The target is the N-terminal MTTase domain of the ribosomal protein uS12 methylthiotransferase RimO from Leptospira biflexa serovar Patoc.

Target sequence: KSFFITTLGCPKNTVDSMAMHQSLLKEGLLPAAGPEASDFHLVNTCTFIQDATKETIQTILDSIDIKKQNKQKLVVVGCFAERAGKEISDDLPEVDLHFGTGKYDKAGEILRKNFP

Starting minibinder sequence: GMSIDEAVSYMFSELKEEFKEMLKERGLEYDEKEKRKFLLILGDVIDEAMKKADPNLIEEFMKAMKEVGEKKFKEYFENR

Structure prediction before any mutation:
């Protein structure tokens, strides 16, 4: 199974995406060349800084369109997932899983638990 | 008091209801197309409200979101 991480926003998210990347490798997943080629597409989100919220929403919507054209799971993580988790469930049912900040180093375990 | 997260969630719901009402007034449904437009407009509203009000002053931030939201909804429905 393969993964691709789309990282949005600030330098902190780059570091957090690196932690997710290592966690996914530890669970035996392999990096894909792009989101279209992945079994798991993770979008690491950012909100409440310098026009980040609209960019985050646009990226999630684009990722849903990619998912519809490819057989994959879409996972939304980070600030947007933390602050708008209920709204994701209500209005973005195509998102297969979401989890907030603070769990980046456990991403592999979380995927294994939810998608054995 | 209310946290920033609670305020955003509350305003998300309130603005969504307002957007749906504006659709209903025009005989339109809250379908996939309109849902996507609402979500993108909401992103703009949050981003613009952050520029207008300190999000730590929750009441001022929520007021900014409401004011910006109403303006952007009017613009959307006038230009669609």

All structures here are computed, so every effect on binding is a prediction rather than a measurement.

What does D44E do in the binder's second helix? Predicted binding is essentially unchanged. Aspartate and the longer glutamate both lie against the target's K54 and form a salt bridge with it. The starting design remains the parent sequence, meaning the best design so far, on which each new mutant is built and against which it is judged.

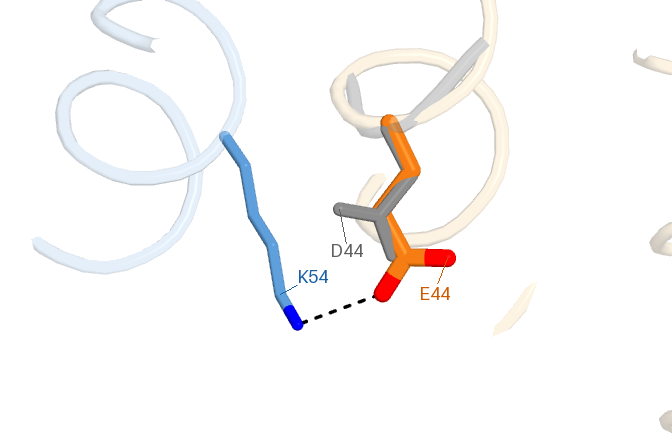
D44E beside target K54, with the old side chain in gray, the new one in orange and the target in blue. Here and below, any dashes link polar atoms that lie close in one sampled model; only those that persist from model to model count as bonds in the text.

How do D5W and F12Y fare in the first helix? The modelled interaction stays about as strong, and neither is kept. Binder W5 gives up a salt bridge to target R83 but still touches it, adding T47, F48 and I49. Binder Y12 stays against target E87, reaches I88, and hydrogen bonds to D91 and the E87 backbone. A longer list of contacts need not mean a better design.

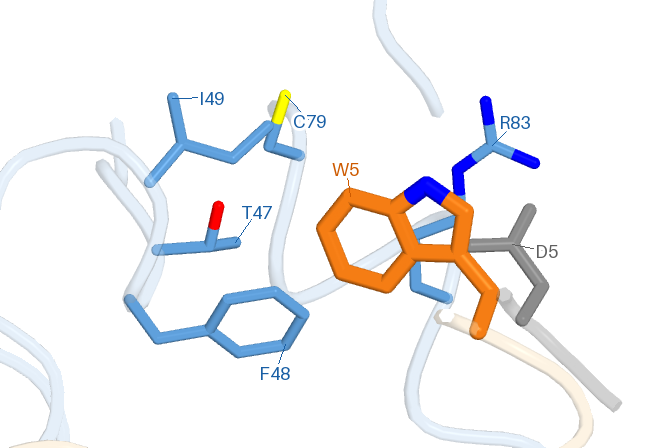
D5W with target T47, F48, I49 and R83.

What if K24R accompanies D44E? Predicted binding is about the same, so the parent sequence stands. Binder position 24 has no lasting contact with the target as lysine or arginine, and E44 preserves the salt bridge to target K54.

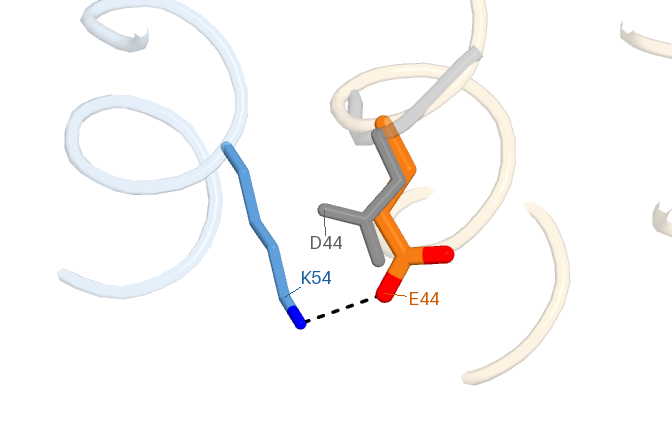
D44E next to target K54.

What comes of K35N with I46L? The modelled interaction gets much weaker. Binder N35 keeps the hydrogen bond to the backbone of target D91 but no longer rests against that residue as lysine does. Binder I46 sits against target F48 and T53, whereas leucine only grazes T53, and binder V8 also loses F48. Poorer packing is a likely cause, though either change could be responsible.

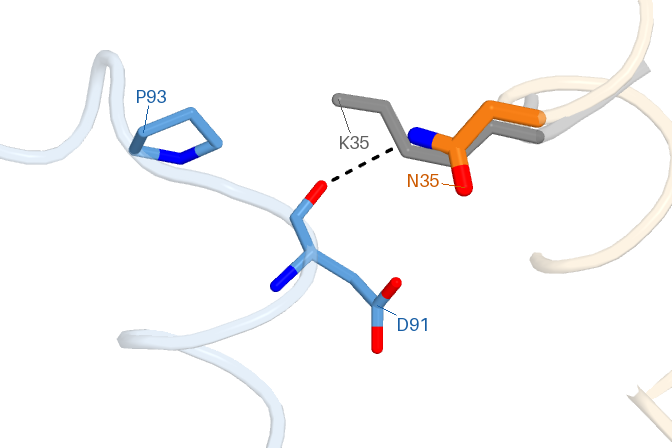
K35N near target D91 and P93.

How does the binder respond to two new aromatics, D5W and I46Y? This mutant underperforms in silico. W5 trades the salt bridge with target R83 for contact with F48 and I49, while binder Y46 retains target F48 and T53 and hydrogen bonds to the F48 backbone. Elsewhere, some contacts form, but binder V8 leaves target F48, and binder S9 and K35 lose their hydrogen bonds. The added bulk may shift how the helices sit.

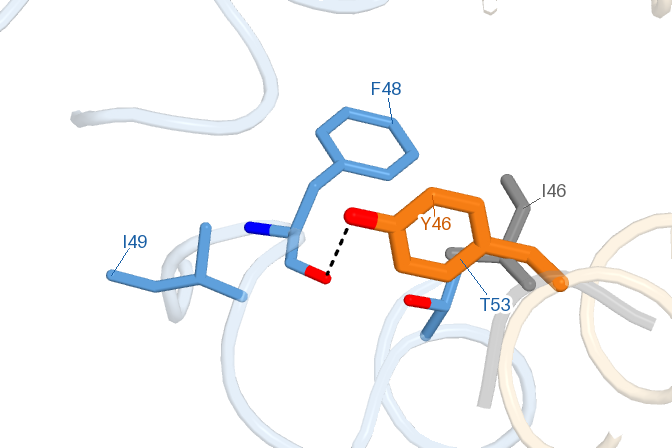
I46Y with target F48, I49 and T53.

What about the conservative pair K16R and I46L? Predicted binding is reduced. Binder R16 forms the same salt bridge to target D91 as lysine. L46 touches target T53 but not F48, which also loses contact with binder V8 and M50. Leucine and isoleucine differ only in where they branch, so shape may matter here as much as hydrophobicity.

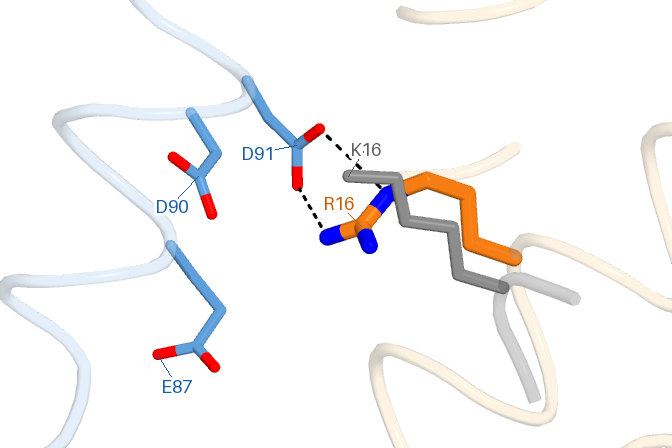
K16R with target E87, D90 and D91.

What happens with D47F and K51N? The pair is computed to be strongly unfavorable. In the parent sequence, binder D47 hydrogen bonds to target T53 and to the backbone of T53 and K54, while binder K51 pairs with target D51. Phenylalanine cannot make those hydrogen bonds, and asparagine has no charge for a salt bridge. The mutant cannot be placed reliably on the target, so its own contacts are unknown.

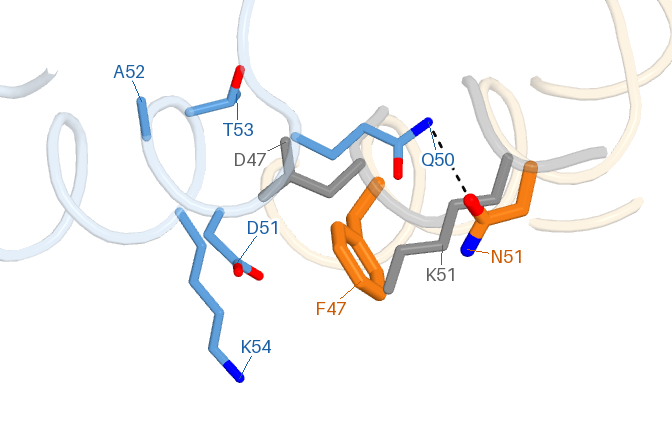
D47F and K51N with the target stretch from Q50 to K54.

Where do F12H and R36V lead? Predicted binding is sharply reduced, and the binder's placement is again uncertain. The original F12 leans on target E87, and binder R36 lies along target L61 while forming a salt bridge with D65. A short, neutral valine is unlikely to do both of arginine's jobs, but the effects of the two changes cannot be separated.

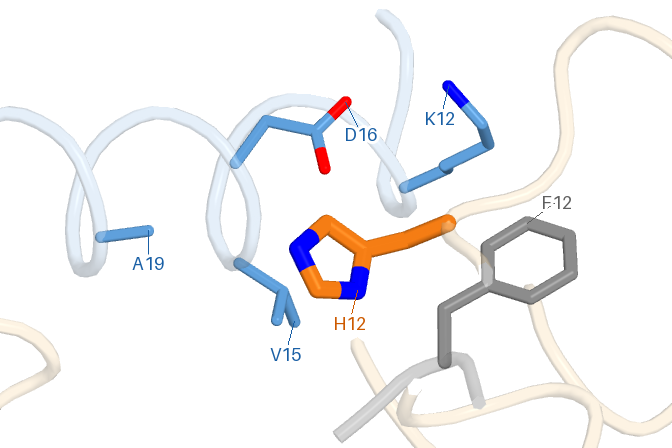
F12H, with the old binder laid onto the new pose, near target K12, V15, D16 and A19.

How does D44E do alongside A64I? The mutant slightly outperforms in silico and becomes the parent sequence, carrying both changes forward. E44 keeps the salt bridge to target K54, and position 64, in the binder's third helix, makes no persistent target contact before or after. Since D44E alone is neutral, the gain may come from A64I or the combination, but the contacts do not explain it.

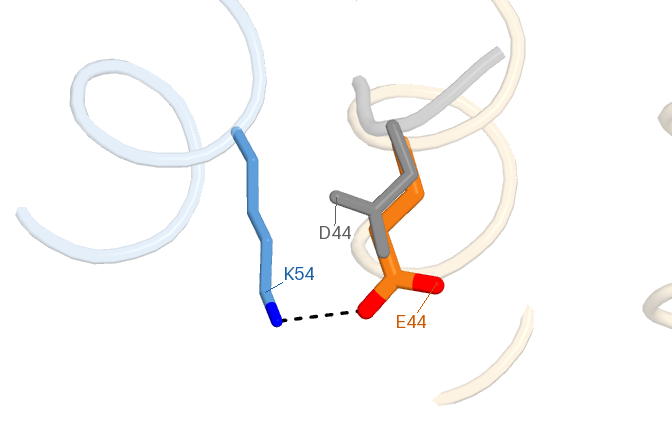
D44E and the target's K54.

What is the effect of E32R with K51T? The modelled interaction gets weaker. Binder E32 sits near the similarly charged target E94; arginine forms a salt bridge there but also comes up against the target's positive K68. Binder T51, meanwhile, loses the salt bridge to target D51. The charge reversal seems to exchange one repulsion for another, which may leave little to offset that loss.

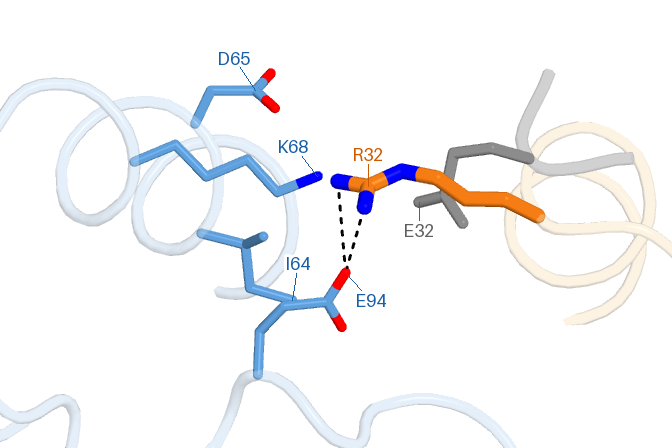
E32R among target I64, D65, K68 and E94.

And D5W combined with K16E? Predicted binding is reduced. W5 again touches target F48, I49 and R83 at the cost of a salt bridge. At binder position 16, attraction to target D91 gives way to two neighboring negative charges, a plausible penalty, although K16E is not tested alone.

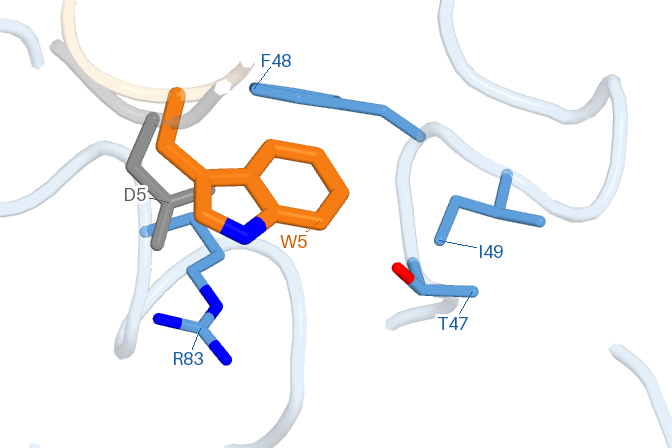
D5W beside target T47, F48, I49 and R83.

What does D47N do on its own? It is computed to be highly unfavorable, even though it removes a negative charge near target D51. In the current parent sequence, binder D47 hydrogen bonds to the backbone of target A52, T53 and K54 and to the T53 side chain. Asparagine bonds only to the backbone of D51 and T53. Aspartate probably caps the start of this target helix, where exposed backbone NH groups suit a negatively charged acceptor.

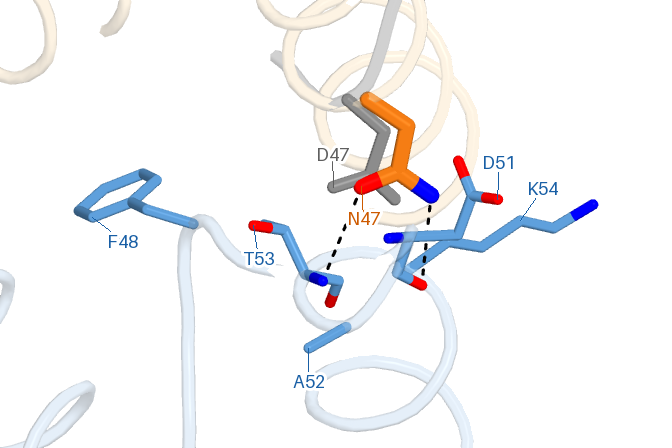
D47N with target F48, D51, A52, T53 and K54.

How does the reversion E44D fare with I46L? The mutant underperforms by a wide margin in silico. D44 keeps the salt bridge to target K54, while binder L46 once more touches target T53 and misses F48. Because the two acids behave alike at position 44 in the starting design, leucine is the likelier cause.

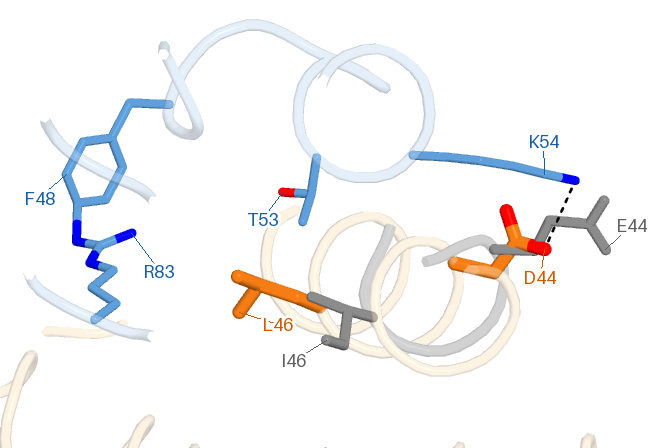
I46L and E44D with target F48, T53, K54 and R83.

What follows from L40H, in the middle of the second helix? The modelled interaction gets far weaker. Binder L40 nestles against target I57, Q58 and L61. Histidine keeps L61 and hydrogen bonds to Q58, but loses I57, and the salt bridge from binder E44 to target K54 disappears. A polar ring appears to be a poor match for this largely hydrophobic patch.

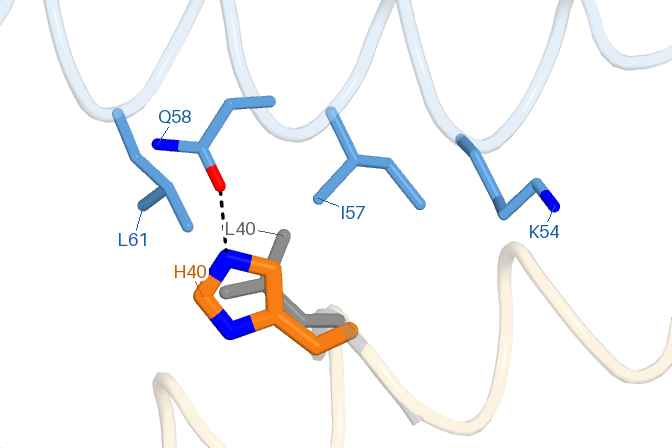
L40H with target K54, I57, Q58 and L61.

What if the first helix takes F12R? Predicted binding is slightly improved, and the change joins the parent sequence. Phenylalanine simply rests against target E87 and D91, whereas arginine keeps the E87 contact and forms salt bridges with D90 and D91. Positive charge suits this acidic patch, though nearby target K86 and the lost hydrogen bond from binder S9 to target E87 may limit the gain.

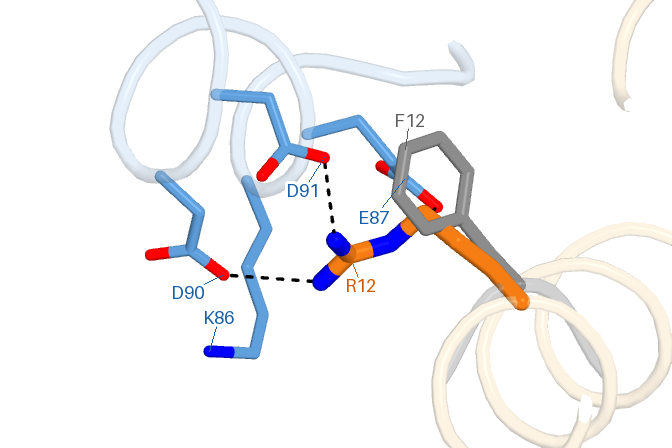
F12R with target K86, E87, D90 and D91.

How does L40Y compare? Predicted binding is greatly reduced. Despite its size, tyrosine only brushes target K54, I57 and Q58 and loses leucine's contact with L61. Binder E44 again loses its salt bridge to target K54. Taken with histidine, this suggests that the site prefers a compact aliphatic side chain to a polar ring.

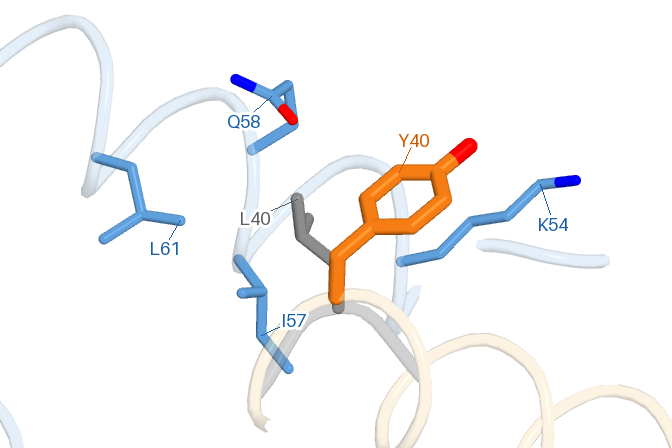
L40Y beside target K54, I57, Q58 and L61.

What do R12W and D31T do together? The modelled interaction gets stronger, and both changes enter the parent sequence. Binder W12 gives up arginine's salt bridges but stays against target E87, reaches F80 and hydrogen bonds to D91. Binder S9 also regains its hydrogen bond to target E87. Position 31, in a binder loop, has no stable contact with the target in either form.

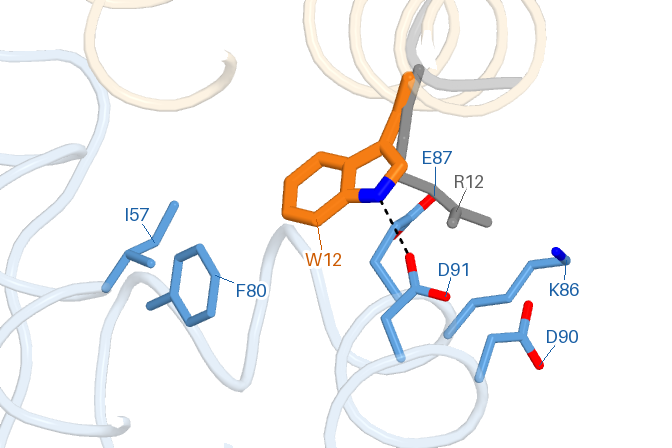
R12W with target F80, K86, E87, D90 and D91.

What happens with W12R when T31 stays in place? The mutant underperforms in silico, so tryptophan is retained. Arginine forms salt bridges with target E87, D90 and D91, but sits near K86 and loses F80, and binder S9 loses its hydrogen bond. This isolates a benefit of tryptophan, probably because its large ring reaches hydrophobic surface while its NH bonds to an acid.

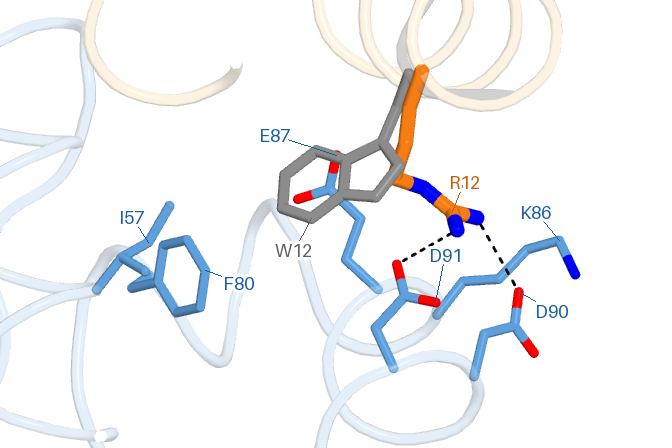
W12R among target F80, K86, E87, D90 and D91.

The best design overall carries F12W, D31T, D44E and A64I. It far outperforms the starting design in silico, and its interface is modelled with confidence.

Final sequence: GMSIDEAVSYMWSELKEEFKEMLKERGLEYTEKEKRKFLLILGEVIDEAMKKADPNLIEEFMKIMKEVGEKKFKEYFENR

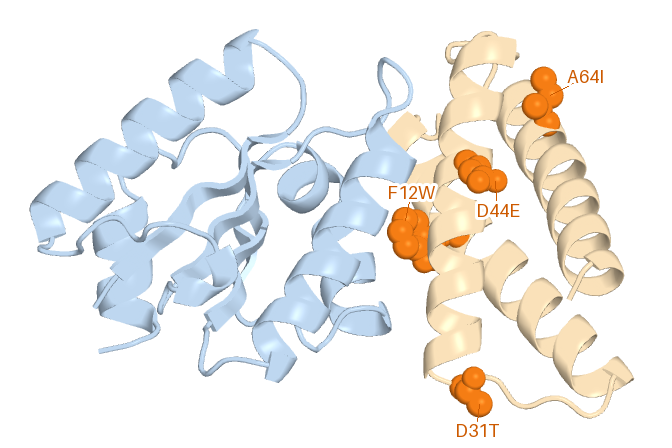
The final complex, with the target in pale blue, the binder in pale orange and the side chains changed by F12W, D31T, D44E and A64I as orange spheres.

For this target, the predictions favor a binder whose second helix keeps L40 and D47, the positions where single changes cost the most. Leucine fits against target I57, Q58 and L61, and aspartate meets the backbone at the start of the helix containing target T53. Isoleucine appears preferred at binder position 46, where it joins V8 and M50 around target F48. On the binder's first helix, position 12 does best with tryptophan, which touches target F80 and E87 and hydrogen bonds to D91.

Around these positions, the favored design keeps complementary charges: binder D5 with target R83, binder K16 with target D91, binder R36 with target D65, an acid at binder position 44 with target K54, and binder K51 with target D51. Their individual worth is less certain, since no change removes one of these charges on its own.

The predictions argue against histidine or tyrosine at binder position 40 and against replacing D47, even with asparagine. More tentatively, they disfavor leucine or tyrosine at 46 and an acid at 16, and no mutant containing W5 comes out ahead. Extra contacts alone are a poor guide, because a new hydrogen bond or salt bridge can come at the expense of packing that already fits.